Mutating a minibinder against a MarR family regulator

The target is a transcriptional regulator of the MarR family.

Target sequence: MEPIRKTVRQASTQIDRERDQFAMTLGITGTQMSVIDFLSNQTENSASQNQIEHEFEIQRSTTTIMLQRMEKRELIRRVVNKNDKRQKKVQLTEKAEKLVKQIHQYMKNDDLALRKNFSEEELETARKVLNYIKDGQSAKR

Starting binder sequence: MSRRPKAERARRKFGGLPKEEAAKEALSSIEYTYNVLVNLVEKSGLSEKQIKEAFDVFVEESENLIEFLKELMQ

Structure prediction before any mutation:
Amino acid sequence: MEPIRKTVRQASTQIDRERDQFAMTLGITGTQMSVIDFLSNQTENSASQNQIEHEFEIQRSTTTIMLQRMEKRELIRRVVNKNDKRQKKVQLTEKAEKLVKQIHQYMKNDDLALRKNFSEEELETARKVLNYIKDGQSAKR
Amino acid sequence: MSRRPKAERARRKFGGLPKEEAAKEALSSIEYTYNVLVNLVEKSGLSEKQIKEAFDVFVEESENLIEFLKELMQ
């Protein structure tokens, strides 16, 4: 019987692959889909570049490149923050807003399918194991 | 330090694995993305624009993984 941690890693890979496959049908990368989802939950569908860097734990240079590509695809618009020119404001375009509903529906359908196949007790037990792994024991300080 | 900025996302995903295993995972991911693109082109009623968009996504994802593979081989 393989270690549970190996199964978790394999499940994570499959989740990423399914997300990336869905995102491609929308003409975006999986990472871009995650950024669109994040922005859709922010006031005015917008956030600073620093907030994006923090949320996704991505270096500034990598974030800049990603945002340039998203802007070229008309998924975001960039606005200079008048109070701090180093913090560029990023806002979803109408094109990206049309994708938000499909992205949220995908996430909802994925969760519902899981809930149809397993009992609440099974899901809660799985959640306990996954949270233990996620927290790495350091969270019990 | 031989870090490649365009490799960052793949490095975050696979960089904690042994080098050979990380390379295998990156190659498998490129193959998976390629197969998804082929299936979309062959089996859906996508417009030329939608096919172009899917191809651009494949190029972008592949670049990330290839840059990571280059980083591993340094």

Every gain, loss or tie below, like every structure, is computed rather than measured.

What does E53W do to the starting binder? Prediction: binding is much weaker. E53, on the binder's third helix, only grazes target G27 and K95. The tryptophan mutant has no reliable modelled position on the target, and those faint contacts do not explain so large a loss. The start remains the incumbent, meaning the best design so far, on which each new mutant is built.

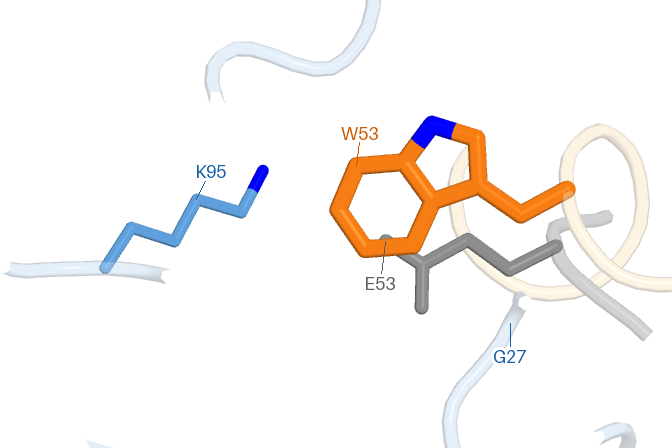
Binder mutation E53W, with the old side chain in gray, the new one in orange, and target G27 and K95 in blue. Throughout, dashed lines are the polar contacts of just the one model drawn; some don't hold up in repeat predictions, and the text doesn't count them.

How does the neighbouring mutation A54R fare? Prediction: the mutant binds more weakly. The binder's small A54 rests against target M24, whereas the arginine version cannot be placed with confidence. A long, charged side chain may be a poor fit beside that greasy methionine.

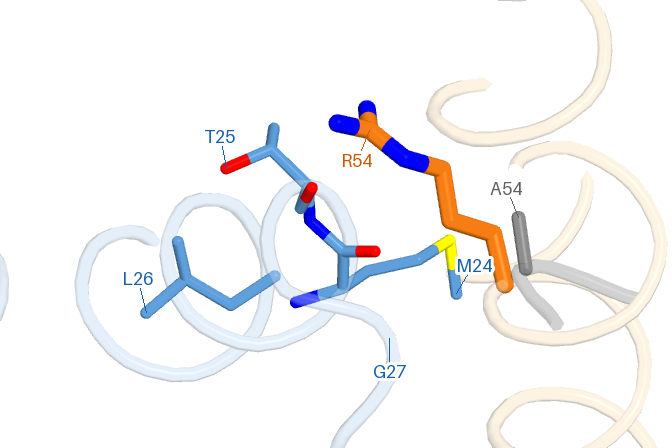
Binder A54R overlaid on the incumbent's pose, beside target M24, T25, L26 and G27.

What about reversing a charge on the first helix with E8R? Prediction: much weaker binding. Binder E8 lies against target I58, Q59 and T62, and hydrogen bonds to T62 and the backbone of Q59. With arginine, no dependable complex emerges. Glutamate accepts hydrogen bonds while arginine's side chain donates them, so the swap plausibly upsets this arrangement.

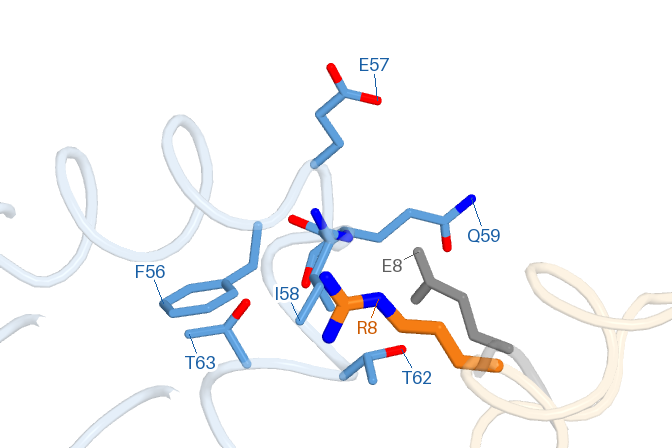
Binder E8R superimposed on the incumbent's pose, with target I58, Q59 and T62 among its neighbours.

And a neutral side chain at the same position, E8N? Prediction: binding again weakens sharply. The mutant's placement is uncertain. Asparagine can accept hydrogen bonds, but it is shorter than glutamate and uncharged, and it may be unable to engage target Q59 and T62 together.

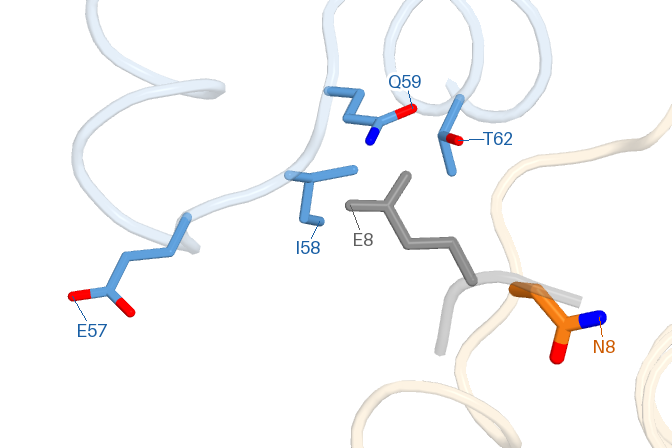
Binder E8N laid over the incumbent's pose, near target E57, I58, Q59 and T62.

What comes of the pair L17V/A54R? Prediction: this mutant is a much weaker binder. In the incumbent, loop residue L17 brushes target R9 and binder A54 meets target M24, while the mutant has no convincing bound arrangement. A54R alone costs less, which suggests that shortening the loop leucine adds a penalty, at least in this pairing.

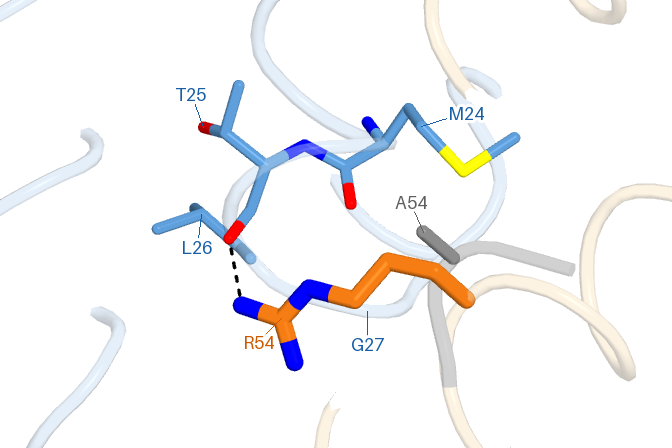
The A54R half of binder L17V/A54R, with target M24, T25, L26 and G27.

How does the binder respond to E61L on its third helix? Prediction: binding is much stronger. Binder E61 sits against target T29, but its negative charge is close to that of target D20. Leucine keeps the T29 contact and packs against D20 as well, probably relieving repulsion while filling a similar space. Elsewhere, binder L17 settles onto target R9, and binder S29 gains a hydrogen bond to target R17. E61L is carried forward in the new incumbent.

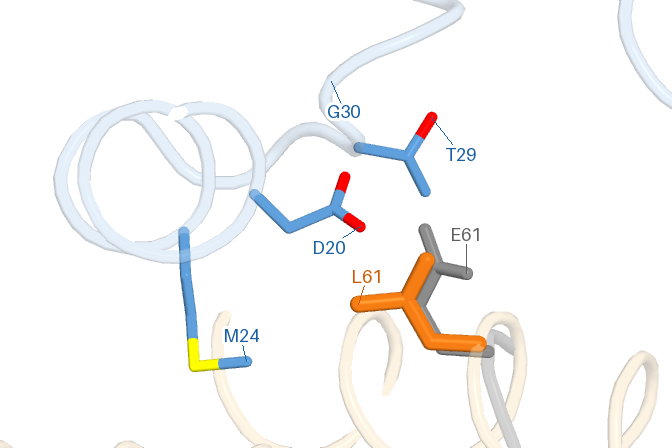
Binder E61L among target D20, M24, T29 and G30.

What happens with R9E on the binder's first helix? Prediction: binding is essentially unchanged. In the incumbent, binder R9 makes only glancing contact with target T31. Glutamate packs against that threonine and hydrogen bonds to it, a reminder that an added contact need not bring a net gain. The mutation is not kept.

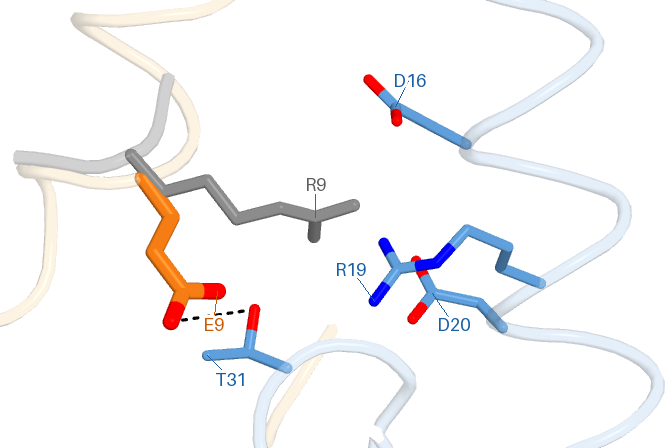
Binder R9E with target D16, R19, D20 and T31.

Where does K13Y/L17N land? Prediction: it binds far more weakly than the incumbent. Binder K13 leans on target T13 and forms a salt bridge with target D16, while binder L17 lies against target R9. Tyrosine gives up the positive charge, and asparagine makes the loop position polar. Either could matter, but the mutations arrive together and yield no trustworthy pose.

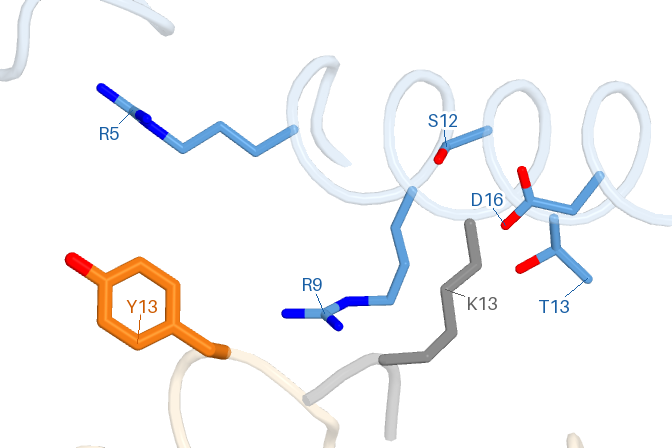
The K13Y half of binder K13Y/L17N overlaid on the incumbent's pose, near target R9, T13 and D16.

What is the effect of F14D/L37S? Prediction: a large drop in binding strength. Binder F14 just reaches target T13, and binder L37, on the second helix, packs against target M24. Both mutations exchange a hydrophobic side chain for a smaller, polar one, which might cost interface packing or disturb the binder's own fold. With no reliable model of the complex, the cause stays open.

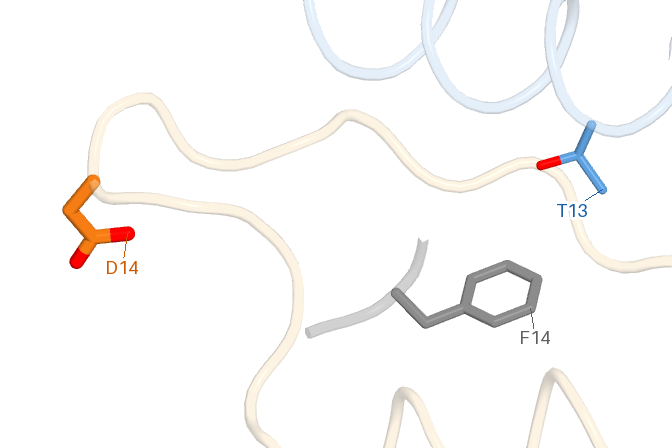
The F14D half of binder F14D/L37S superimposed on the incumbent's pose, beside target T13.

How does E53W do now that the binder carries E61L? Prediction: binding is much weaker here too. The glutamate's faint contacts with target G27 and K95 give way to tryptophan packing against target R73. Losing a negative charge near basic target residues could contribute, though the contacts alone do not account for the size of the loss.

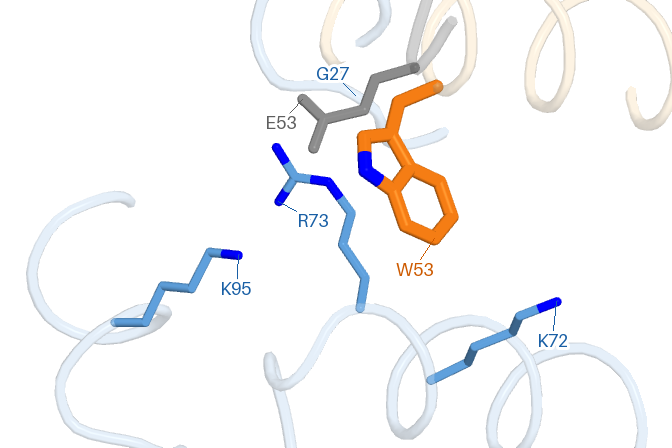
Binder E53W with target G27, K72, R73 and K95.

What does P5I/L40R bring? Prediction: the pair weakens binding greatly. Binder P5 has a backbone hydrogen bond to target T62, whereas isoleucine packs against target S61, T62 and I65. At binder position 40, leucine's contact with target M24 is replaced by arginine lying against target T25 and hydrogen bonding to its backbone. Binder E21 also gains a salt bridge to target R9, while binder E8 loses contact with target I58. The new interactions apparently fail to repay what is lost, though neither mutation can be singled out.

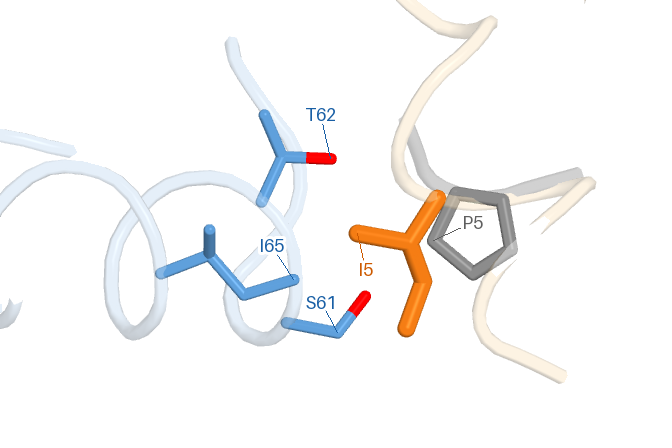
The P5I half of binder P5I/L40R, with target S61, T62 and I65.

What about two leucines on the second helix, S29L/T33L? Prediction: the result is far weaker binding. Binder S29 hydrogen bonds to target R17, and binder T33 skims target M24. A leucine side chain cannot make the serine's bond, which is one possible cause, but this double mutant cannot be confidently positioned and either change may be responsible.

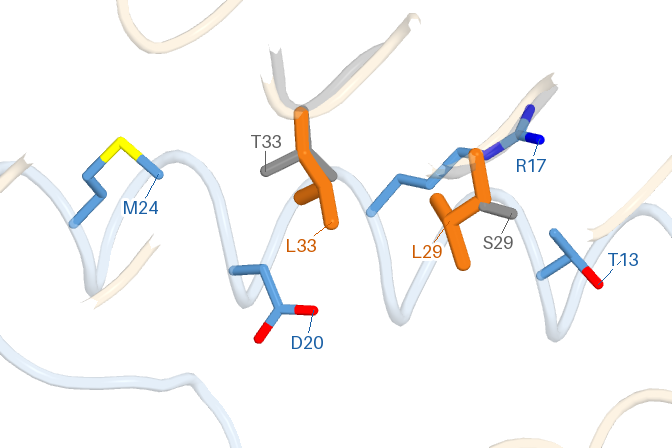
Binder S29L/T33L laid over the incumbent's pose, with target T13, R17, D20 and M24.

How does E8S compare with the incumbent? Prediction: it binds much more weakly. Serine only brushes target T62, giving up glutamate's packing against target I58 and Q59 and its hydrogen bonds to Q59 and T62. Further off, binder R12 stops packing against target E57, and binder S29 loses its bond to target R17. Binder K6 is no longer close to the like charge of target R69, but that apparently does not compensate. As with asparagine, a short, neutral side chain seems unable to do glutamate's job.

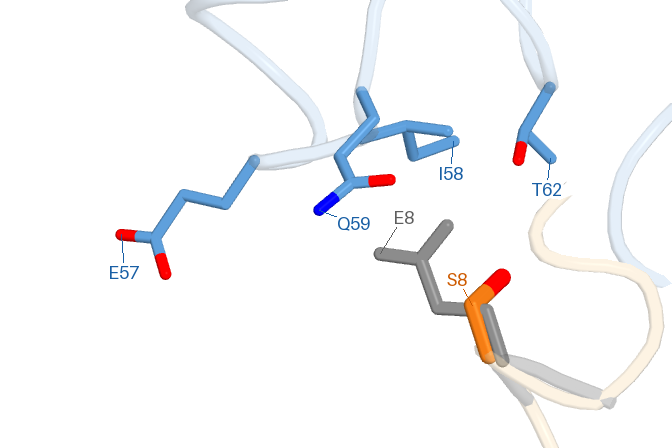
Binder E8S with target E57, I58, Q59 and T62.

What follows from E21Y on the second helix? Prediction: binding becomes weaker. Binder E21 hardly reaches target K6, and tyrosine makes only light contact with target K6, R9 and Q10. These contacts explain little, although a negative charge may suit that positively charged patch better than an aromatic ring does.

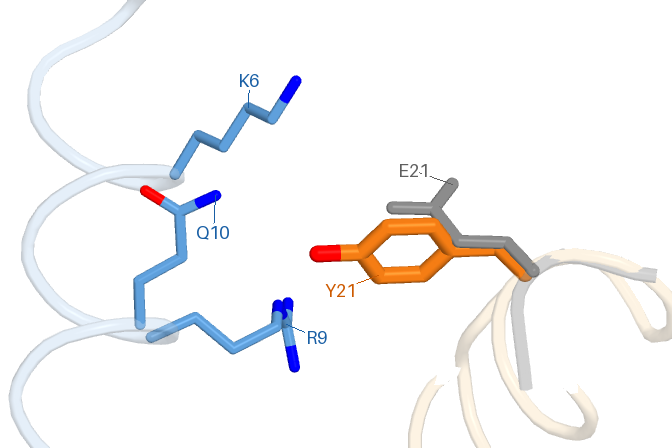
Binder E21Y near target K6, R9 and Q10.

How does L40M/E53F turn out? Prediction: binding is far weaker. In the incumbent, L40 rests on target M24 and E53 sits at the fringe of target G27 and K95. The mutant lacks a credible pose. Its result echoes both E53W mutants, hinting that aromatic rings are unwelcome at binder position 53, but the methionine could contribute too.

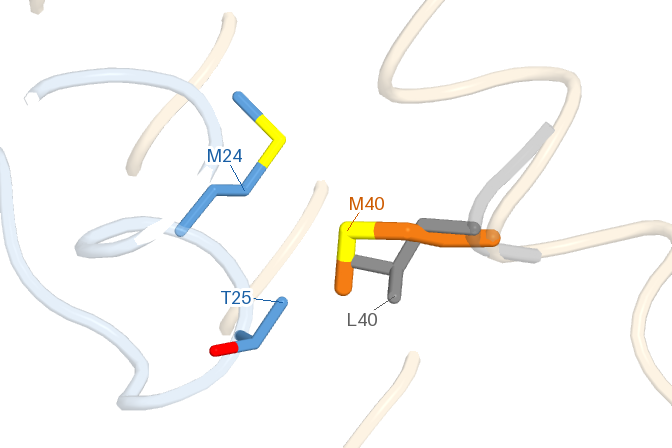
The L40M half of binder L40M/E53F, with target M24 and T25.

What does R9K/T33Y do? Prediction: binding becomes much stronger. Where binder T33 only skims target M24, tyrosine packs against target R17, D20 and M24 and hydrogen bonds to D20. Its broad ring and polar tip seem well matched to this partly greasy, partly charged surface. Binder K9 hydrogen bonds to target T31, which the arginine scarcely touches, while binder L37 loses its packing against target M24. Tyrosine makes the more conspicuous change, but neither mutation is tested alone, so the credit belongs to the pair. Both join E61L in the incumbent.

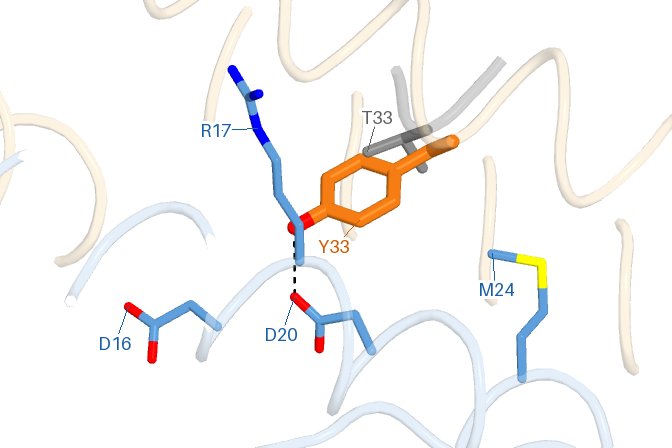
The T33Y half of binder R9K/T33Y, with target D16, R17, D20 and M24.

How does E8R fare on this incumbent? Prediction: the mutant's binding is weaker. Arginine hydrogen bonds to target Q59 and T62, but lacks glutamate's packing against them and its bond to the Q59 backbone. Binder E60 also loses its hydrogen bond to target Q32. The penalty is milder than in the starting binder, perhaps because the rest of the interface now holds the complex in place, yet glutamate is still preferred and stays.

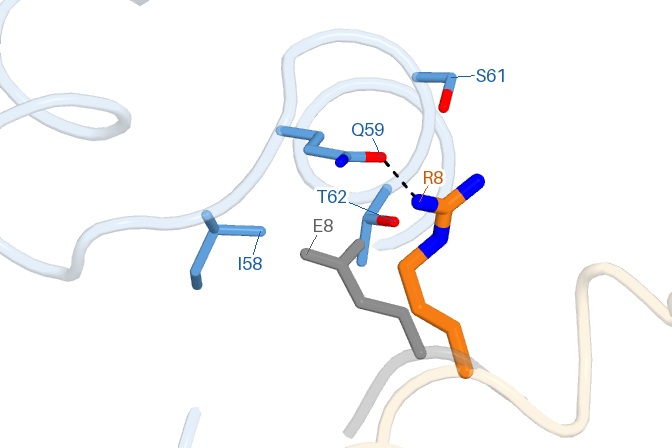
Binder E8R with target I58, Q59, S61 and T62.

The best design overall is R9K/T33Y/E61L, whose predicted binding is much stronger than that of the start and whose interface is modelled with confidence.

Final binder sequence: MSRRPKAEKARRKFGGLPKEEAAKEALSSIEYYYNVLVNLVEKSGLSEKQIKEAFDVFVELSENLIEFLKELMQ

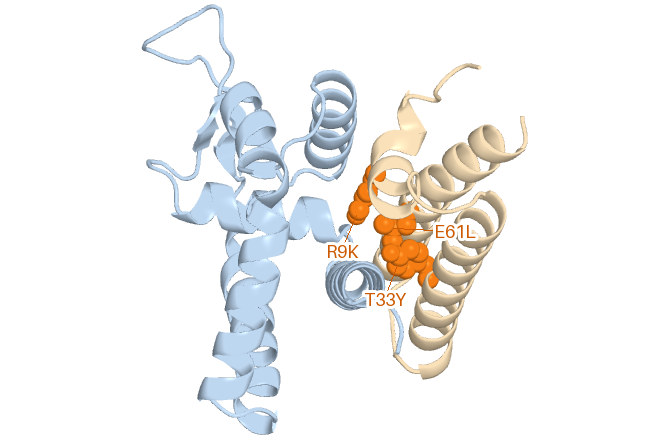
The whole final complex, with the target in pale blue, the binder in pale orange and the side chains of R9K/T33Y/E61L as orange spheres.

The predictions favor a binder that covers target M24 and the adjoining loop, G27 to T29, with hydrophobic side chains, here V36, L40, A54, V57 and L61. Next to target D20, they prefer leucine to glutamate at binder position 61. They also favor tyrosine at 33, reaching target R17, D20 and M24, in combination with lysine at 9, bonding to target T31.

Polar contacts surround that patch in the model. Binder position 8 favors glutamate, which engages target Q59 and T62 and outperforms arginine, asparagine and serine. Binder K13 pairs with target D16, binder S28 and S29 bond to target R17, and binder Y32 bonds to target Q21. Binder E60 and E63 supply negative charge to target R69, with E60 also reaching target R73. Apart from E8, none of these is probed by a single mutation, so their importance is inferred.

The predictions argue against a negative charge at binder position 61, arginine at 54, tryptophan at 53 and tyrosine at 21. Paired mutations also counsel caution in replacing binder K13, L17, S29 or L40, or in making F14 and L37 polar. Extra contacts alone do not reliably strengthen predicted binding, and the favored designs match the target's local charges while keeping the existing hydrogen bonds of E8.